Let's begin with the starting design, a 120-residue nanobody, and its target, an archaeal ArnR1-like winged helix-turn-helix domain-containing protein.

Target sequence: MCGERGFLRRSRFEIIGEILSLATNGARKTSIVYRANLNFNVVNKYLNLLIQEGLISPAAGSTGKFKITKKGLEFLEAYKNLKTVAKNL

Starting nanobody: QVQLVESGGALVQPGGSLRLSCAASGRTLTRSDMRWYRQAPGKEREWVAYIYGRILVPLYEDSVKGRFTISRDDARNTVYLQMNSLKPEDTAVYYCAAVRYSYKQETEYWGQGTQVTVSS

Computed backbone of the complex, before any changes:
Amino acid sequence: MCGERGFLRRSRFEIIGEILSLATNGARKTSIVYRANLNFNVVNKYLNLLIQEGLISPAAGSTGKFKITKKGLEFLEAYKNLKTVAKNL
Amino acid sequence: QVQLVESGGALVQPGGSLRLSCAASGRTLTRSDMRWYRQAPGKEREWVAYIYGRILVPLYEDSVKGRFTISRDDARNTVYLQMNSLKPEDTAVYYCAAVRYSYKQETEYWGQGTQVTVSS
Repeated sequence: MCGERGFLRRSRFEIIGEILSLATNGARKTSIVYRANLNFNVVNKYLNLLIQEGLISPAAGSTGKFKITKKGLEFLEAYKNLKTVAKNL
Repeated sequence: QVQLVESGGALVQPGGSLRLSCAASGRTLTRSDMRWYRQAPGKEREWVAYIYGRILVPLYEDSVKGRFTISRDDARNTVYLQMNSLKPEDTAVYYCAAVRYSYKQETEYWGQGTQVTVSS
């Protein structure tokens, strides 16, 4: 998704970063859909991937919330650092 | 509007197997996320298995991967948890949960729980 015509769409890593950021203190799926300006099909696919990779987890004691893990926080910090170093890539 | 009833909890020996059922009534579960949770004495309720609708691959908490299998039978409006190679640390009350989604809204449903005890 690079190039002049792709500036209106978010990259996969950008969407992951937004979802992880939203899940820092726990987030419900509907909140992720609304606040990340996505749809349920897309959010389901990302949550499935992120849980499988251990970057996000269903929150303890709550059926409706997802919370970033320690590994997810490390990923998010690495992503932010990458953007700072090479902000036009 | 949706009622969930778990069943199949029992006392079982280490290494044994058990199949839990979660029957839903009132409304079909076709657009619901289905989950199993468990709560051991003195511990927080923790997720065990997660199934997104009907298409995506089921997910498992690390300690149960390879031993537990979540499945759904839409015709019977029922979700199952097959538990193999059971260990004493699997002892807990097991809860079935469903979440139904609409735009900007979620509705959560919980069962009453079924006791699983793994001891020699």

Every structure and outcome here was computed, and none was measured in an experiment. Numbering runs sequentially along each chain, without an antibody scheme.

The nanobody sat with CDR2 against the target helix carrying Asn44, Asn48 and Ile51, while its framework met the target's loop around Ser62. CDR3 covered target Arg28 through Tyr34, and in CDR1, Asp33 formed a salt bridge with target Lys29. We'll compare each mutant with its parent, the best design up to that point.

## Mutant 1

With Tyr101→His and Glu106→Arg, predicted binding deteriorated sharply. In the parent's CDR3, Tyr101 lay against target Lys29, Thr30 and Phe40, while Glu106 formed a salt bridge with target Arg28. The mutant could not be placed reliably, but a positive charge facing that arginine plausibly turned attraction into repulsion.

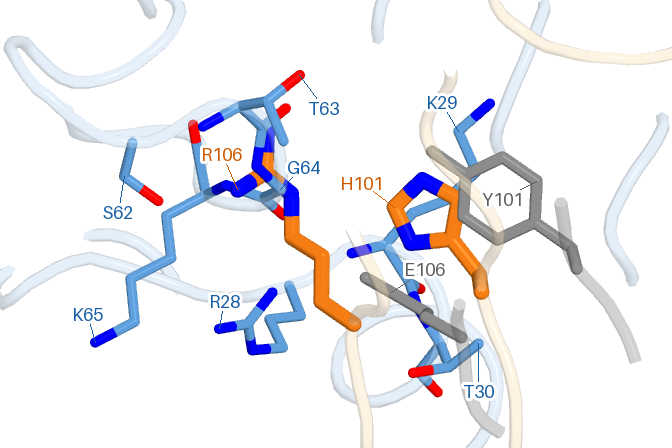
Glu106→Arg and Tyr101→His are overlaid on the parent's pose near target Arg28, Lys29 and Thr30, with old side chains gray, new ones orange and target residues blue. Here and below, any dashes link polar atoms that lie close in one sampled model; the text follows the consensus of the predictions, so the two can differ.

## Mutant 2

Leu56→Trp with Glu106→Tyr seemed to hurt modelled binding badly. Leu56, in CDR2, had rested against target Asn44 and Asn48. No dependable structure emerged, though both replacements were bulky, and tyrosine lacked the charge to pair with target Arg28.

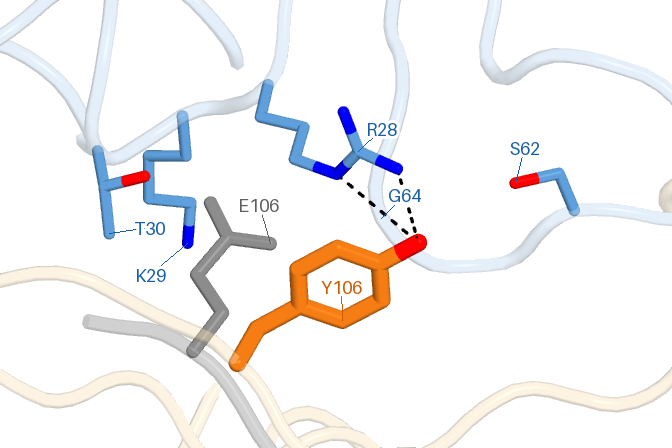
Glu106→Tyr appears beside target Arg28, Lys29 and Thr30.

## Mutant 3

After Leu56→Tyr and Leu59→Lys, the target was predicted to be bound far less well. Leu59, also in CDR2, had touched target Asn48, Ile51 and Gln52. A charged lysine may have suited that isoleucine poorly, but the arrangement was uncertain and the tyrosine could share the blame.

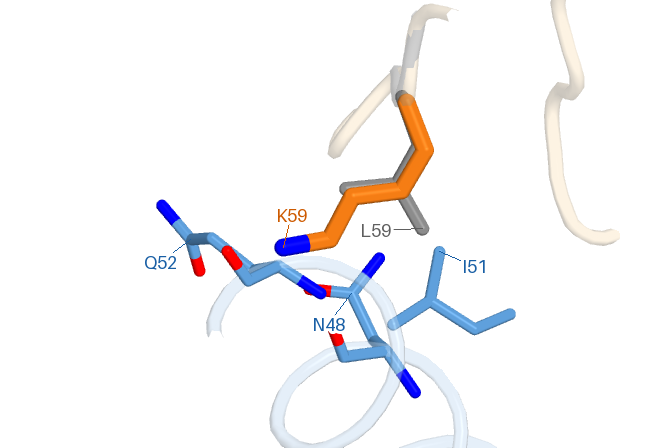
Leu59→Lys is overlaid on the parent's pose near target Asn48, Ile51 and Gln52.

## Mutant 4

Given Tyr103→Met and Glu106→Trp, computed binding dropped steeply. In CDR3, Tyr103 had only grazed target Tyr34, whereas Glu106 had hydrogen-bonded to target Thr30 and the backbone there, besides making its salt bridge. That made the glutamate the likelier loss, although no trustworthy model showed it.

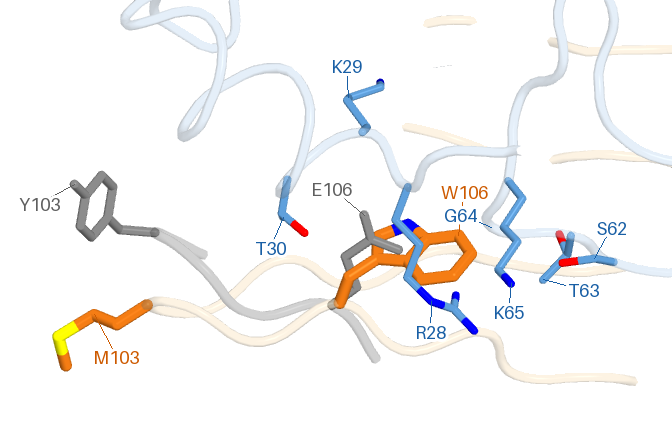
Glu106→Trp and Tyr103→Met are overlaid on the parent's pose near target Arg28, Lys29 and Thr30.

## Mutant 5

With Leu59→Tyr and Glu106→Ala, predicted binding deteriorated greatly, and the complex was left unresolved. Notice that alanine removed the glutamate's polar bonds without adding bulk. Losing them may have been enough, though the tyrosine could also have crowded target Ile51.

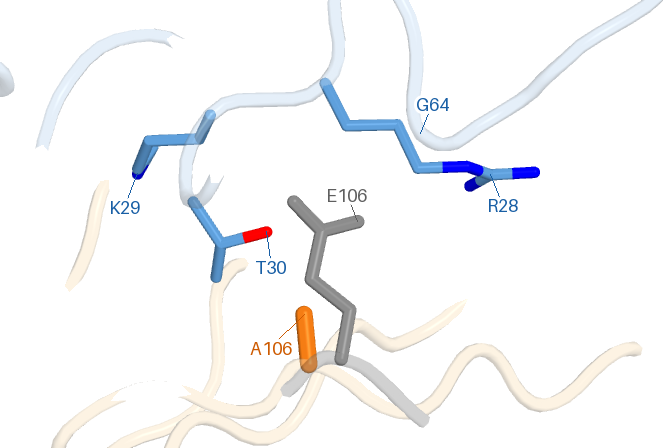
Glu106→Ala is overlaid on the parent's pose near target Arg28, Lys29 and Thr30.

## Mutant 6

Tyr50→Asn with Tyr52→Leu seemed hardly to matter for predicted binding, so the parent stayed. In CDR2, Tyr50 had leaned on target Pro58 and Phe66, while asparagine merely brushed target Ile51 and Pro58. Binder position 52 traded target Asn44 for the hydrophobic Leu47 and Phe66, and binder Lys104 left target Tyr34. Gains and losses perhaps cancelled.

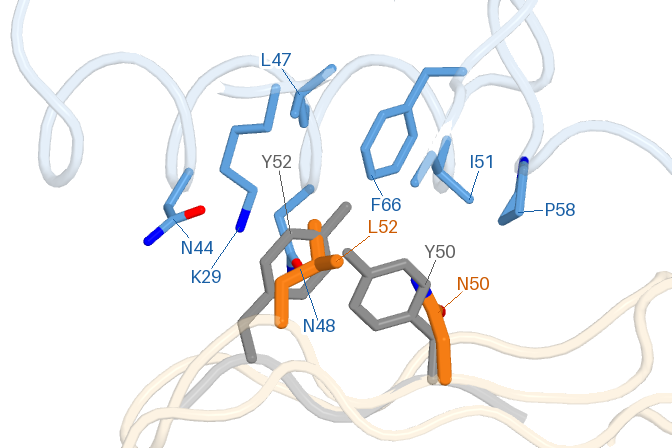
Tyr52→Leu and Tyr50→Asn appear among target Asn44, Leu47, Pro58 and Phe66.

## Mutant 7

Following Arg35→Lys and Leu56→Ile, the target was expected to be held less well. Arg35, in CDR1, had hydrogen-bonded to the backbone of target Thr63. Lysine's shorter reach or isoleucine's different branching might have spoiled the fit, but the model was too uncertain to say.

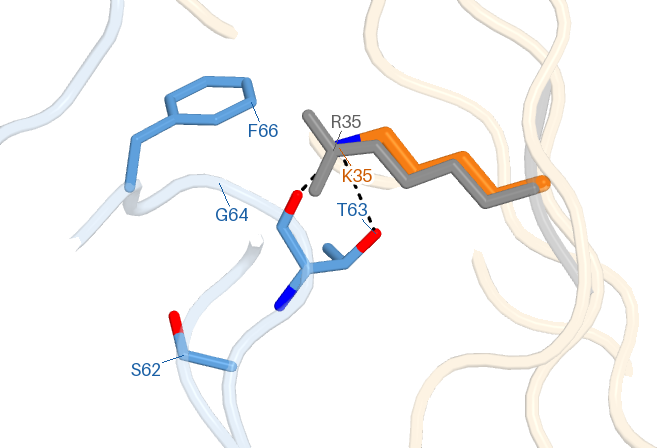
Arg35→Lys appears beside target Ser62, Thr63, Gly64 and Phe66.

## Mutant 8

Modelled binding, given Tyr101→Asp and Glu108→Trp, fell a long way. Glu108, in CDR3, had also paired with target Arg28. The new contacts were unclear, but the mutant gave up both that charge and the ring beside target Phe40, and either could have mattered.

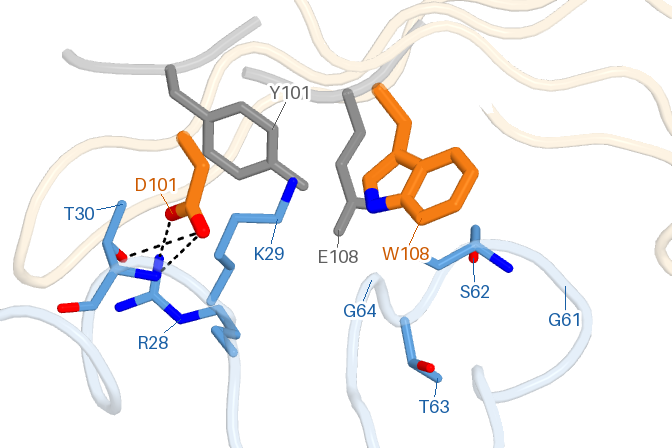
Glu108→Trp and Tyr101→Asp appear near target Arg28, Lys29, Thr30 and Thr63.

## Mutant 9

With Leu56→Arg and Lys104→Gly, predicted binding deteriorated. One change put a long, charged side chain where leucine had met target Asn44 and Asn48, and the other removed the CDR3 side chain resting on target Tyr34. No reliable structure distinguished their effects.

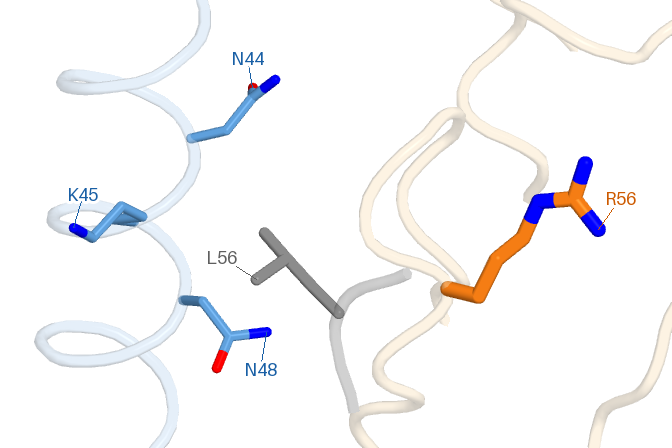
Leu56→Arg is overlaid on the parent's pose near target Asn44, Lys45 and Asn48.

## Mutant 10

Leu56→Arg with Tyr101→Arg appeared to hurt computed binding severely, leaving no credible placement. The previous mutant shared the first change and suffered less, which pointed to binder position 101. Arginine there replaced an aromatic surface with a positive charge near target Lys29.

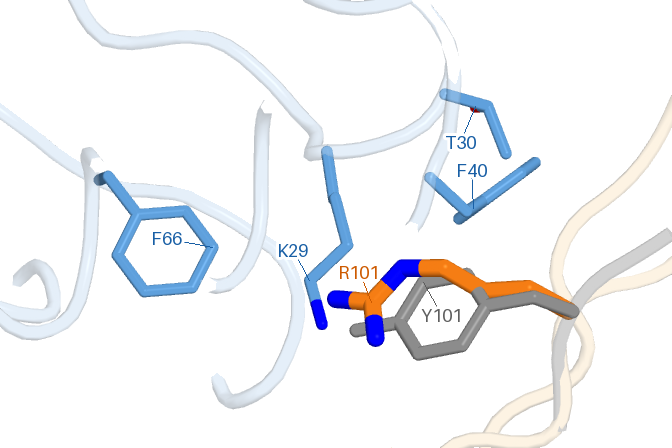
Tyr101→Arg is overlaid on the parent's pose near target Lys29, Thr30 and Phe40.

## Mutant 11

After Arg31→Asp and Lys104→Gly, the target was predicted to be bound more weakly, in an uncertain orientation. Arg31, in CDR1, had made no lasting contact, so suspicion fell on the glycine. Since mutant 6 lost Lys104's contact with target Tyr34 at no net cost, a floppier CDR3 was one possible explanation.

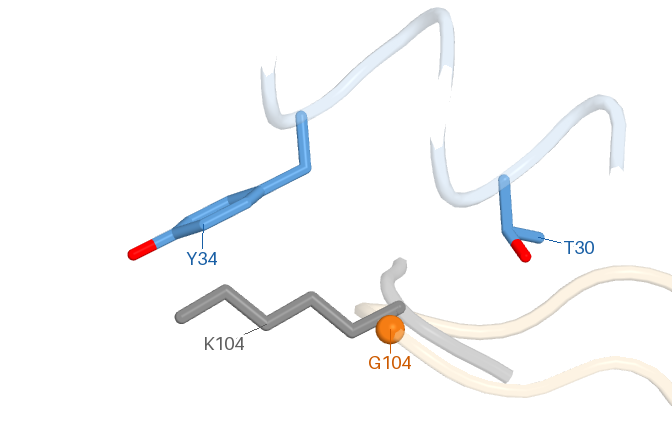
Lys104→Gly appears beside target Thr30 and Tyr34.

## Mutant 12

Given Leu59→Val and Val99→Phe, predicted binding rose. Val59 kept target Ile51 and Gln52 but released Asn48, while Phe99, in CDR3, extended its contact from target Thr63 to include Gly64. Framework Glu44 and Trp47 gained packing against target Ala60 and Ser57, respectively, and binder Glu108 let go of target Thr63 and Gly64. Both changes were carried forward in the new parent.

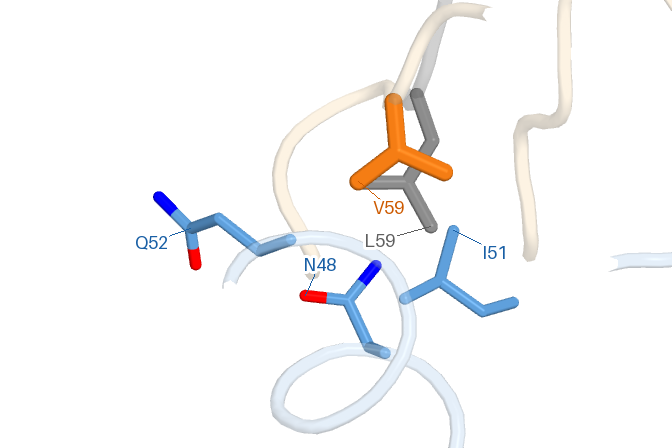
Leu59→Val appears beside target Asn48, Ile51 and Gln52.

## Mutant 13

With Val59→Leu and Phe99→Tyr, modelled binding held about steady, and the parent was kept. Leucine regained target Asn48, and tyrosine touched target Gly64 but not Thr63. This mutant differed from the start only at position 99, suggesting that an aromatic ring there explained much of the preceding gain.

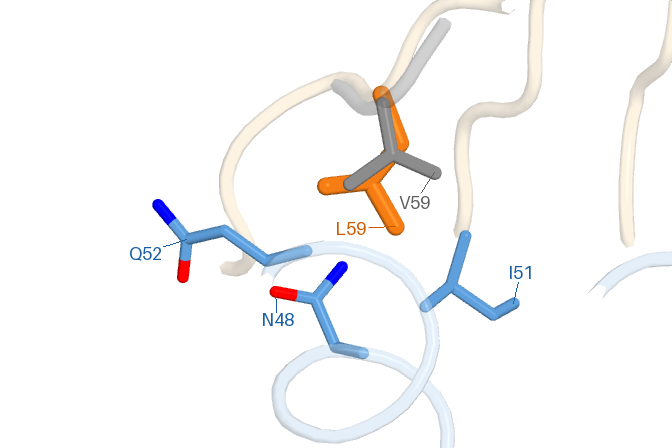
Val59→Leu appears beside target Asn48, Ile51 and Gln52.

## Mutant 14

Leu56→Thr with Val59→Met seemed to hurt predicted binding. In this parent, Leu56 spanned target Asn44, Lys45 and Asn48, but threonine reached only Asn48. Methionine kept valine's partners, so the smaller residue at 56 was the likelier cause, although binder Arg35 and Glu44 also lost target Phe66 and Ala60, respectively.

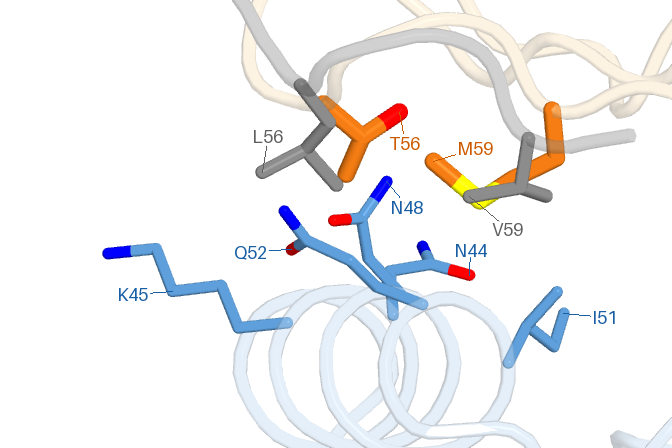
Val59→Met and Leu56→Thr appear along target Asn44, Lys45, Asn48, Ile51 and Gln52.

## Mutant 15

Following Val57→Ser and Val59→Trp, the target was expected to be bound much more weakly. Binder position 57 kept its backbone hydrogen bond to target Asn48, and tryptophan even added contact with target Ser57 and a hydrogen bond to the Ile51 backbone. Yet binder Arg35, Glu44 and Trp47 each lost packing, so the large ring may have disturbed the wider fit.

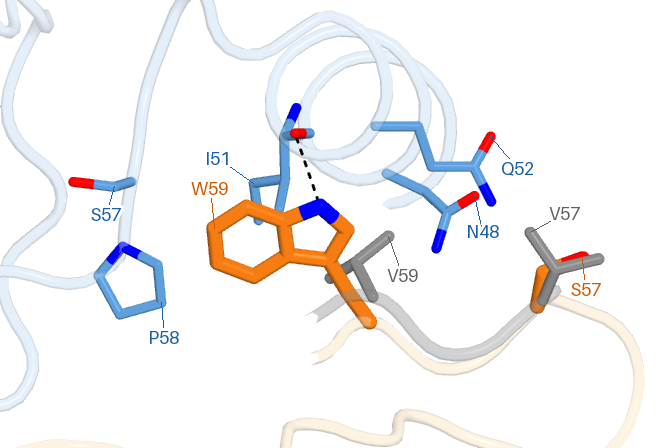
Val59→Trp and Val57→Ser appear near target Asn48, Ile51, Gln52 and Ser57.

## Mutant 16

Computed binding, given Asp33→Ser and Glu106→Asp, dropped heavily. The original acids had paired with target Lys29 and Arg28, respectively. Serine removed one charge and aspartate shortened the other's reach, so both salt bridges may have suffered, though no dependable model confirmed it.

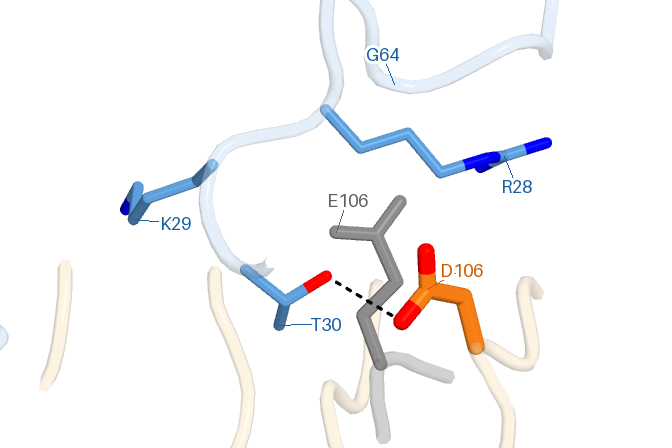
Glu106→Asp appears beside target Arg28, Lys29 and Thr30.

## Mutant 17

With Tyr52→Phe and Val59→Pro, predicted binding improved, and both changes were kept. Tyr52 had touched and hydrogen-bonded to target Asn44, whereas phenylalanine nestled among target Lys29, Asn44, Leu47, Asn48, Ile51 and Phe66. Proline retained only target Ile51. Binder Tyr50 and Ile55 gained packing, while Arg35, Glu44 and Trp47 lost the same contacts as in mutant 15, so those losses alone could not explain that result. Shedding the hydroxyl probably let the ring enter a largely hydrophobic pocket, though proline may have helped.

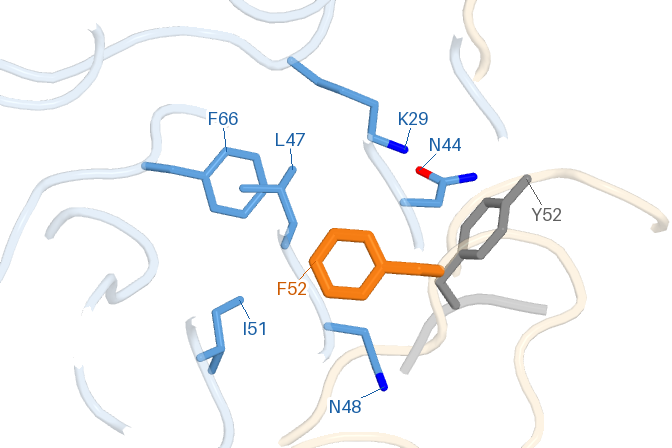
Tyr52→Phe appears among target Lys29, Asn44, Leu47, Asn48, Ile51 and Phe66.

## What the predictions favor

Mutant 17 was the best overall, carrying Tyr52→Phe, Leu59→Pro and Val99→Phe relative to the start. Its predicted binding was far better than the start's, and its interface was modelled with moderate confidence.

Final nanobody: QVQLVESGGALVQPGGSLRLSCAASGRTLTRSDMRWYRQAPGKEREWVAYIFGRILVPPYEDSVKGRFTISRDDARNTVYLQMNSLKPEDTAVYYCAAFRYSYKQETEYWGQGTQVTVSS

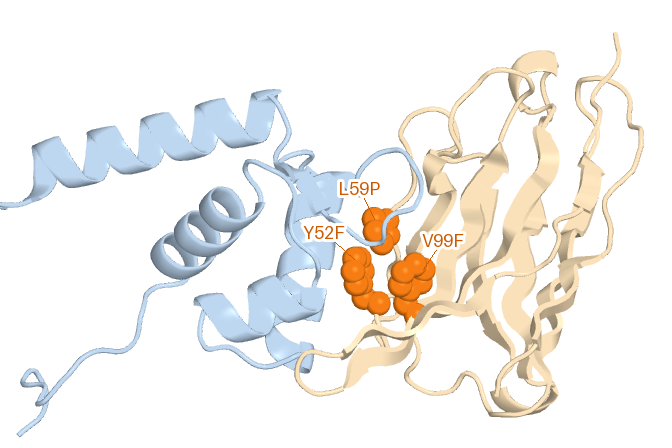
The whole final complex shows the target in pale blue and the binder in pale orange, with side chains that differ from the start as orange spheres.

So what should you offer this target? The changes came in pairs, so these preferences remain inferences. In CDR2, the predictions favored phenylalanine at 52, facing target Leu47, Ile51 and Phe66, and a compact nonpolar residue at 59, facing target Ile51. Every mutant that replaced binder Leu56 fared worse, although that residue was not among the final contacts.

In CDR3, they favored an aromatic ring at 99 against target Gly64, and tyrosine at 101 against target Phe40. They also favored acids opposite the target's basic patch, with binder Glu106 meeting Arg28 and binder Asp33 meeting Lys29.

The things to avoid were replacing binder Glu106, putting a charge at 101, lysine or a large ring at 59, and glycine at 104.